# Binding the small subunit of nitrite reductase

The target is the small subunit of nitrite reductase (NADH) from *Escherichia coli*.

Target sequence: MSQWKDICKIDDILPETGVCALLGDEQVAIFRPYHSDQVFAISNIDPFFESSVLSRGLIAEHQGELWVASPLKKQRFRLSDGLCMEDEQFSVKHYEARVKDGVVQLRG

Starting minibinder: MPDGSELSELFQLIDRDFPSVRRLRRLHLRIYRRLREESEEEAEEFFDLFIDVYEELIEEAIEFFRRQ

Computed backbone of the complex, before any changes:
């Protein structure tokens, strides 16, 4: 029974970047990779360093999918589901994300 | 290397005090996409080079704040 929670306005997230937001006590990276309302959300925690940094990683496109490379040691996490490219055991939590009436909402 | 909690705080300080780092992330993606229009292989090579430079920049920024 997860409810959609309002997080921020879409205009608070610059296109081609990510931000960190709180969903309860969880730190969530929200990415806006295009000049549109499309958003993706995964845990902000780099699982190799246990640090809240993934929203500050580099967004990459690979074979039609979006990834973010951690700013620490470059492991890549798929934005659609949190899969770690280099080691699937270190994949991160994925959150449902949407924009409704200009508001970014998360459900996890 | 700082621990995970310290790294989290240091990245907040970097984003606060050096907004050019955020612009660099955006610039990287724009260049990557431009290159991929012509060659996915060239875009991947650019990404591999850029991420090394970005990692070095982040390490230098971390060291700067740890000396504060």
């Amino acid at each position: 029974m997860s409810q959609w929670k309002d997080i921020c306005k879409i205009d608070d997230i610059l296109p081609e970047t990510g931000v960190c937001a709180l969903l309860g006590d969880e730190q969530v990276a929200i990415f806006r990779p295009y000049h549109s309302d499309q958003v993706f959300a995964i845990s902000n925690i780099d699982p190799f360093f246990e640090s809240s940094v993934l929203s500050r990683g580099l967004i990459a496109e690979h074979q039609g999918e979006l990834w973010v490379a951690s700013p620490l040691k470059k492991q890549r996490f798929r934005l659609s589901d949190g899969l770690c490219m280099e080691d699937e055991q270190f994949s991160v939590k994925h959150y449902e994300a949407r924009v409704k009436d200009g508001v970014v909402q998360l459900r996890g | 290397m700082p621990d995970g909690s310290e790294l989290s705080e240091l990245f907040q300080l970097i984003d606060r005090d050096f907004p050019s780092v955020r612009r660099l992330r955006r610039l990287h993606l724009r260049i990557y996409r431009r290159l991929r229009e012509e060659s996915e292989e060239e875009a991947e090579e650019f990404f591999d080079l850029f991420i090394d430079v970005y990692e070095e920049l982040i390490e230098e920024a971390i060291e700067f704040f740890r000396r504060q």

Every structure and outcome here is computed, and none is measured.

## The N-terminal loop and the helices

The first design combines M1F, G4A and R22T. Put simply, it is predicted to hold the target much as before. In the binder's loop, Phe1 replaces methionine against target Phe49, and Ala4 firms up a glancing contact with target Glu50 and Ser51. On helix 2, Thr22 only grazes the target, as arginine does. The starting sequence remains the working design, which changes only when a variant improves on it.

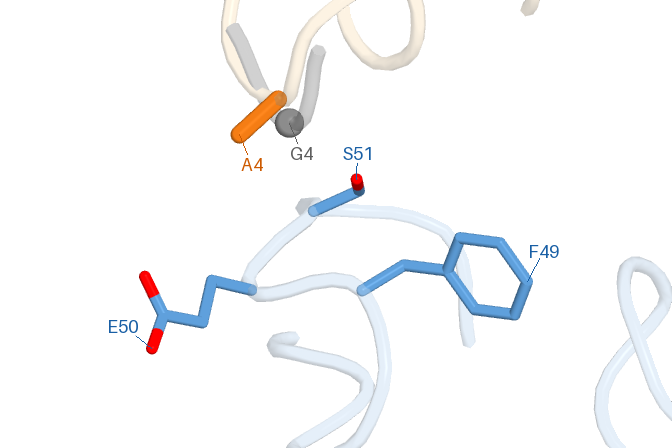
G4A, with the old residue in gray, the new in orange, and target Phe49, Glu50 and Ser51 in blue. These views use one predicted model apiece and draw its polar contacts as dashes; the text counts only contacts that most of the models share.

After E40S, on helix 3, predicted binding deteriorates. Glutamate brushes target His62 and Gln63, whereas serine makes no lasting contact. Binder Arg36 also loses its salt bridge to target Glu61, so the cost may be indirect.

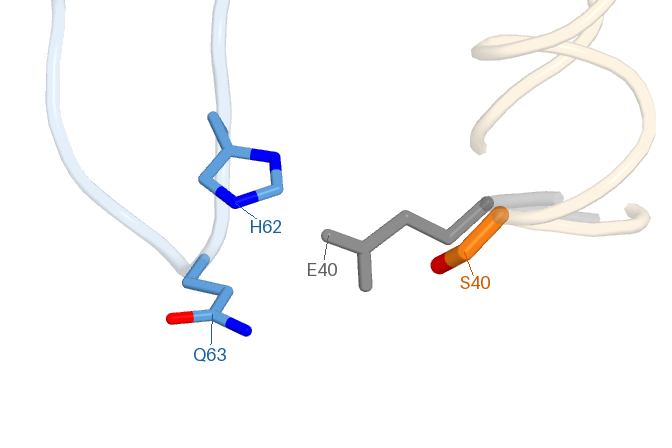
E40S beside target His62 and Gln63.

I51F, also on helix 3, is computed to favor binding. Isoleucine rests against target Leu58 and Lys74; phenylalanine keeps both and reaches Ala69, Ser70 and Pro71. The larger ring probably covers this mostly nonpolar patch more fully, while binder Asp48 takes over from Asp52 in pairing with target Lys74. I51F enters the working design.

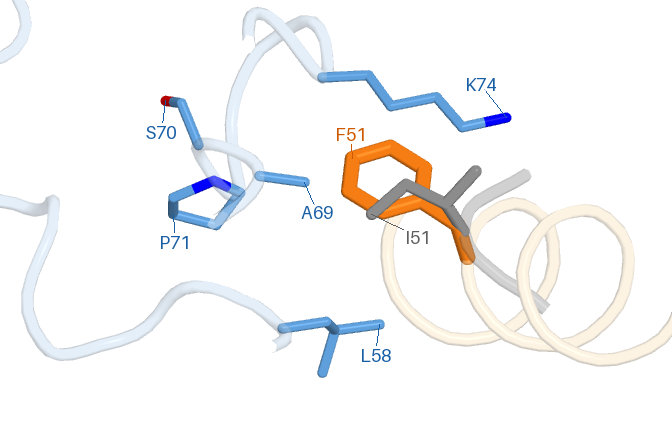
I51F with target Leu58, Ala69, Ser70, Pro71 and Lys74.

## Around target Glu16, Arg56 and Leu58

For the D15Y, R25D and R30Y variant, we'd expect far weaker binding than the working design's. Beforehand, Asp15 on helix 1 pairs with target Arg56; on helix 2, Arg25 lies against target Arg56 and Leu58, and Arg30 pairs with target Glu16. Removing two salt bridges is a plausible cause, but the variant cannot be placed reliably on the target, and no single mutation can be blamed.

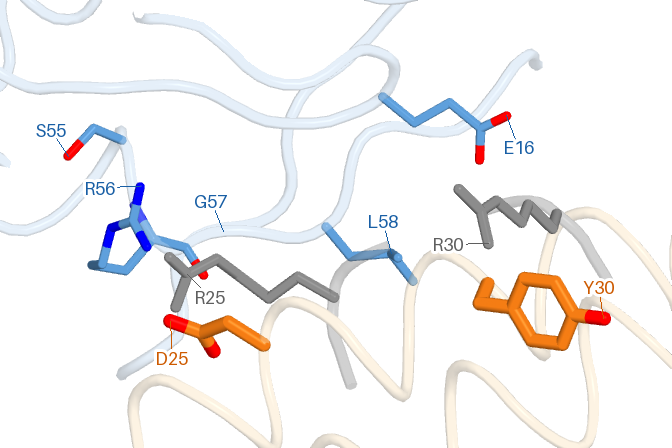
R25D and R30Y with target Glu16, Arg56 and Leu58.

L29V on helix 2 leaves predicted binding flat. The shorter valine keeps leucine's contact with target Glu16 but loses Ile59. New polar contacts nearby, including a salt bridge from binder Arg26 to target Glu16, may compensate.

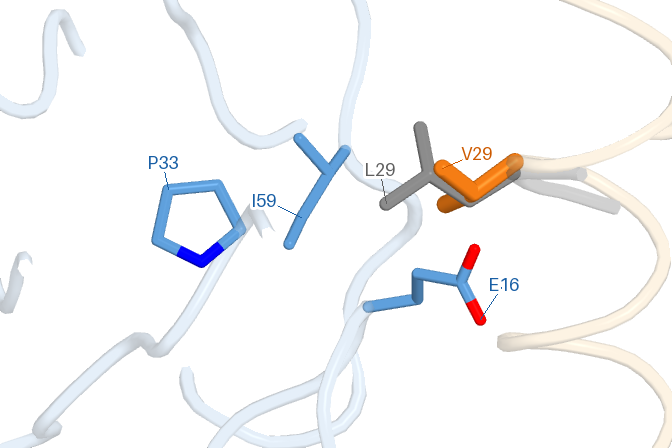
L29V with target Glu16, Pro33 and Ile59.

With H28R, one position earlier, the binder is modelled to stick about as tightly as before. Arginine lies against target Leu58, as histidine does, and adds a hydrogen bond to the backbone of target Ile59. Binder Phe51 meanwhile loses some packing, perhaps offsetting that bond.

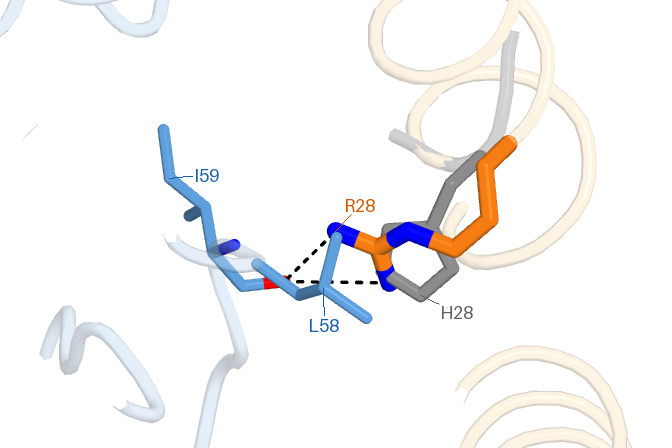
H28R with target Leu58 and Ile59.

## The target's Ile7 strand, Arg56 loop and Glu61 strand

After E6Q, I14F and R25Q together, predicted binding improves slightly, and all three are kept. Binder positions 6 and 14 previously have no stable partner. Now Gln6 forms backbone-to-backbone hydrogen bonds with target Ile7 and Leu22, and Phe14 rests on target Arg56. Gln25 gives up contact with target Leu58 but hydrogen-bonds to the backbone of Ser55 and Gly57, and it removes a positive charge beside target Arg56.

The binder also shifts, carrying its Leu7 from target Phe49, Ser51 and Leu72 to Cys8, Asp12 and Val19. These joint changes do not reveal each mutation's share.

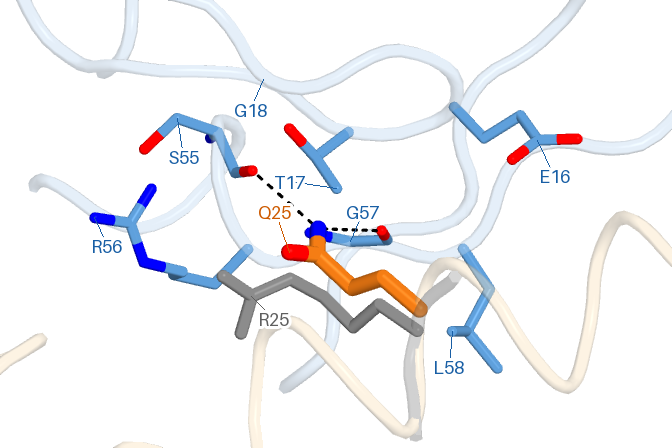
R25Q with target Ser55, Arg56, Gly57 and Leu58.

The combination D15W, Y32L and R33M is predicted to be highly unfavorable. Trp15 touches target Arg56 but cannot replace aspartate's salt bridge. Leu32 keeps target Ala60 but loses Glu61. Met33 merely touches target Glu61, where arginine forms a salt bridge and also reaches target Pro33 and Tyr34. The binder shifts, and nonpolar packing seems a poor substitute for these polar links.

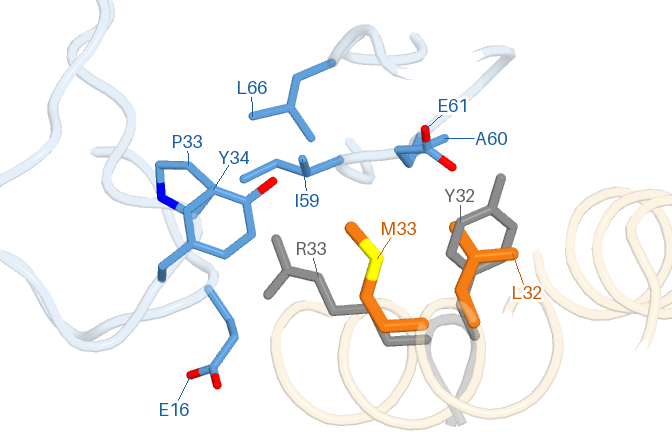
R33M and Y32L with target Pro33, Tyr34, Ala60 and Glu61.

For the Q6E reversion, we'd expect weaker binding. Glutamate loses the backbone pairing with target Ile7 and Leu22, and binder Leu7 returns to target Phe49 and Ser51. Gln6 therefore appears useful in this setting, perhaps because a negative charge sits less easily near target Asp6.

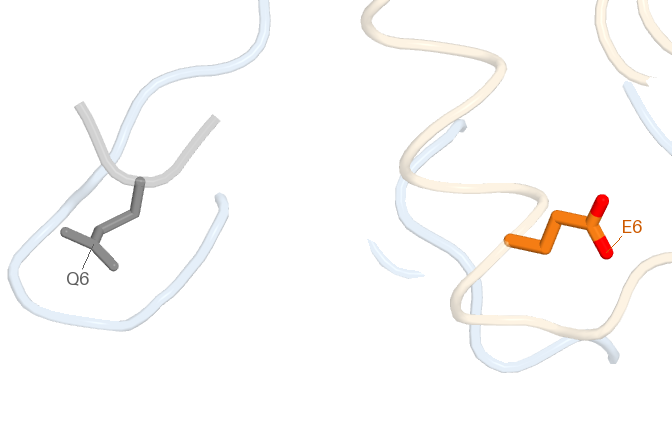
Q6E, with the old binder laid onto the new pose and no target residue near enough to draw.

H28F on helix 2 leaves computed binding level. Phenylalanine covers target Leu58 as histidine does, suggesting that this contact does not need histidine's polar atoms.

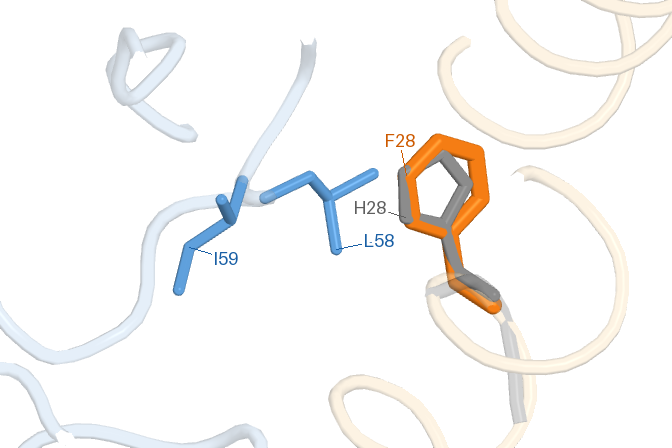
H28F with target Leu58 and Ile59.

Put simply, Q6Y in the loop is predicted to loosen the binder's hold. Tyrosine keeps glutamine's backbone bonds to target Ile7 and Leu22, so the local contacts do not explain the result. Farther away, binder Arg30 loses its salt bridge to target Glu16, which may contribute.

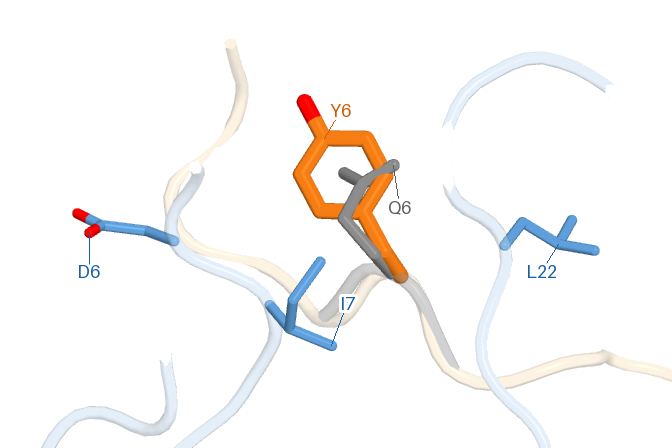
Q6Y with target Asp6, Ile7 and Leu22.

After Y32L alone, on helix 2, predicted binding deteriorates sharply. Tyrosine spans target Ala60 and Glu61 and hydrogen-bonds to the Glu61 backbone. Leucine, shorter and without a hydroxyl, keeps only Ala60, and binder Arg36 loses its salt bridge to target Glu61 too. Tyr32 thus appears to anchor this region, and losing it could explain much of the drop in the earlier triple containing Y32L.

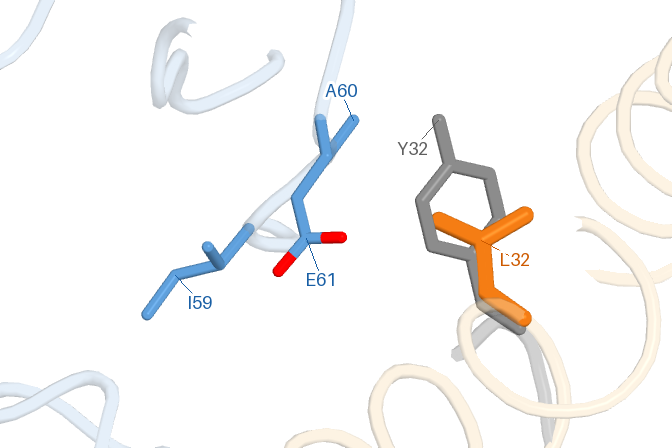
Y32L with target Ile59, Ala60 and Glu61.

Together, P2E, Q6Y and Y54F are computed to be unfavorable. Binder position 2 has no stable contact before or after, and Tyr6 this time loses the backbone pairing. On helix 3, Phe54 keeps target Leu58 and gains Pro71, but lacks tyrosine's hydrogen bond to the backbone of target Arg56. Since Q6Y is already unfavorable alone, the cost of removing that hydroxyl is uncertain.

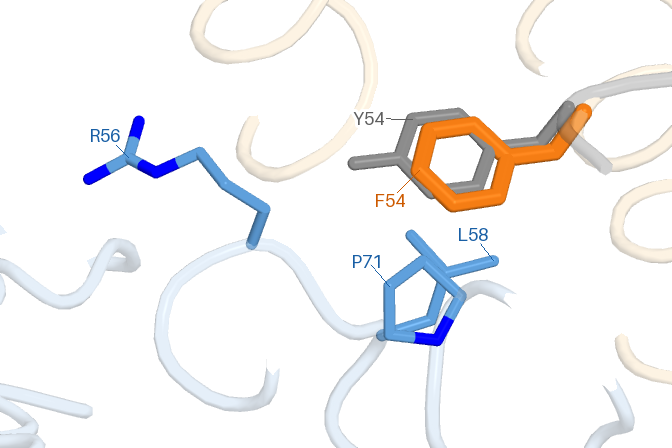
Y54F with target Arg56, Leu58 and Pro71.

For the Q6W variant, we'd expect binding on par with the working design's. Tryptophan loses glutamine's backbone bonds and only skims target Ile7, Ala21 and Leu22. However, binder Gly4 now pairs with the backbone of target Asp6, Ile7 and Cys8, so the loop may compensate by attaching differently.

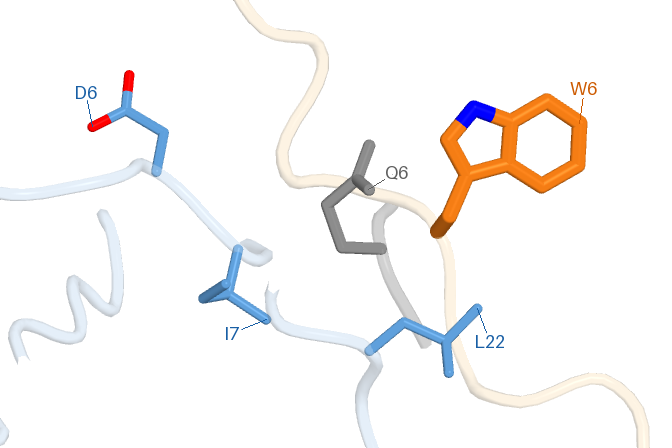
Q6W with target Asp6, Ile7 and Leu22.

## The target strands carrying Cys20 and Leu58

F11D on helix 1 raises predicted binding and joins the working design. Phenylalanine lies against target Cys20, Ser52 and Arg56. Aspartate touches target Val19 and Cys20, hydrogen-bonds to the Cys20 backbone and forms a salt bridge with Arg56. Binder Ser8 gains a bond to the same backbone. A small carboxylate probably suits this site because it can satisfy both a backbone group and a positive charge.

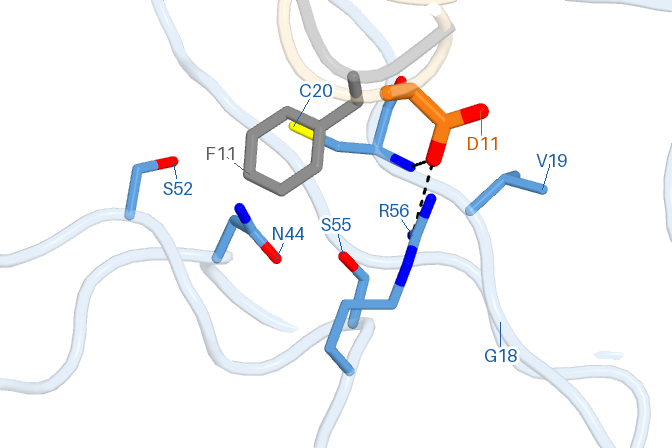
F11D with target Val19, Cys20, Ser52 and Arg56.

Q6E, now tried with Asp11 present, is predicted to leave the binder's hold about the same. This time glutamate retains the backbone bonds to target Ile7 and Leu22. The new contacts at target Cys20 may steady the loop, illustrating how a mutation's effect depends on its neighbors. Gln6 stays.

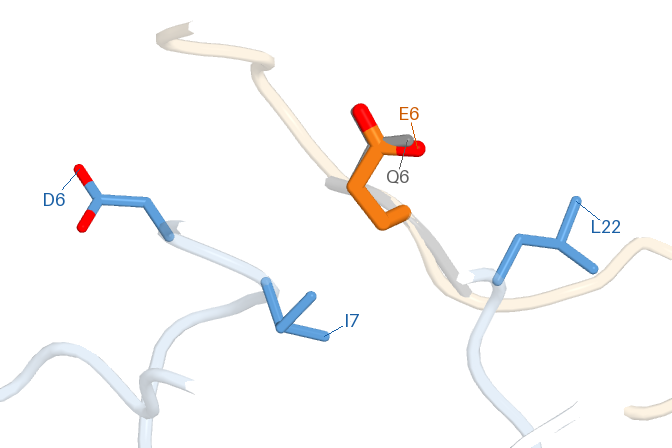
Q6E with target Asp6, Ile7 and Leu22.

After H28Y on helix 2, modelled binding remains comparable. Tyrosine keeps target Leu58 and adds packing and a backbone hydrogen bond at target Ile59. As with arginine here, extra contact brings no evident benefit, and His28 stays.

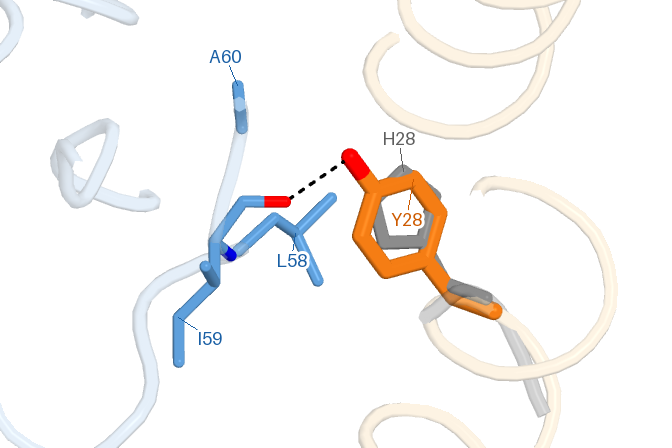
H28Y with target Leu58, Ile59 and Ala60.

## The whole interface

The best design carries E6Q, F11D, I14F, R25Q and I51F. It is predicted to bind far better than the start, with a confidently modelled interface.

Final sequence: MPDGSQLSELDQLFDRDFPSVRRLQRLHLRIYRRLREESEEEAEEFFDLFFDVYEELIEEAIEFFRRQ

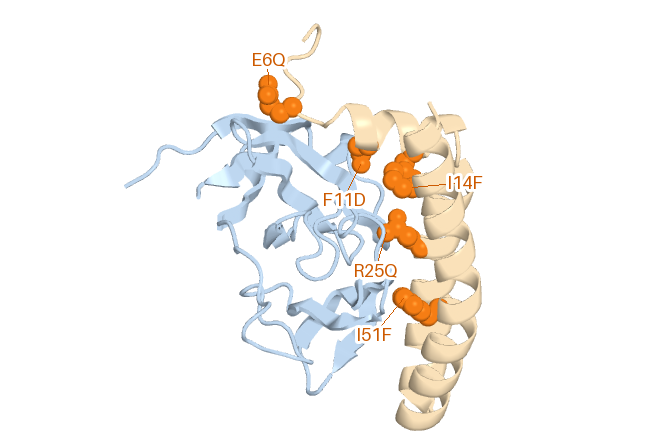
The final complex, with the target in pale blue, the binder in pale orange and side chains that differ from the start as orange spheres.

The predictions favor acidic side chains at binder positions 11 and 15, facing target Arg56. Phe14 and neutral Gln25 complete that site, though neither is tested alone. They also favor phenylalanine at binder position 51, among aromatic neighbors over target Leu58 and Pro71, and especially tyrosine at 32, reaching the backbone of target Glu61. Binder arginines 26, 30, 33 and 36 complement target Glu16 and Glu61, while loop residues 6 to 8 attach along the target's strands, with glutamine a dependable choice at 6.

Binder position 28 accepts several large side chains that cover target Leu58, and 29 tolerates valine. The predictions argue against leucine at 32, serine at 40, tyrosine at 6 and, without Asp11, glutamate at 6. They also disfavor combinations that trade the binder's salt bridges for bulky uncharged side chains.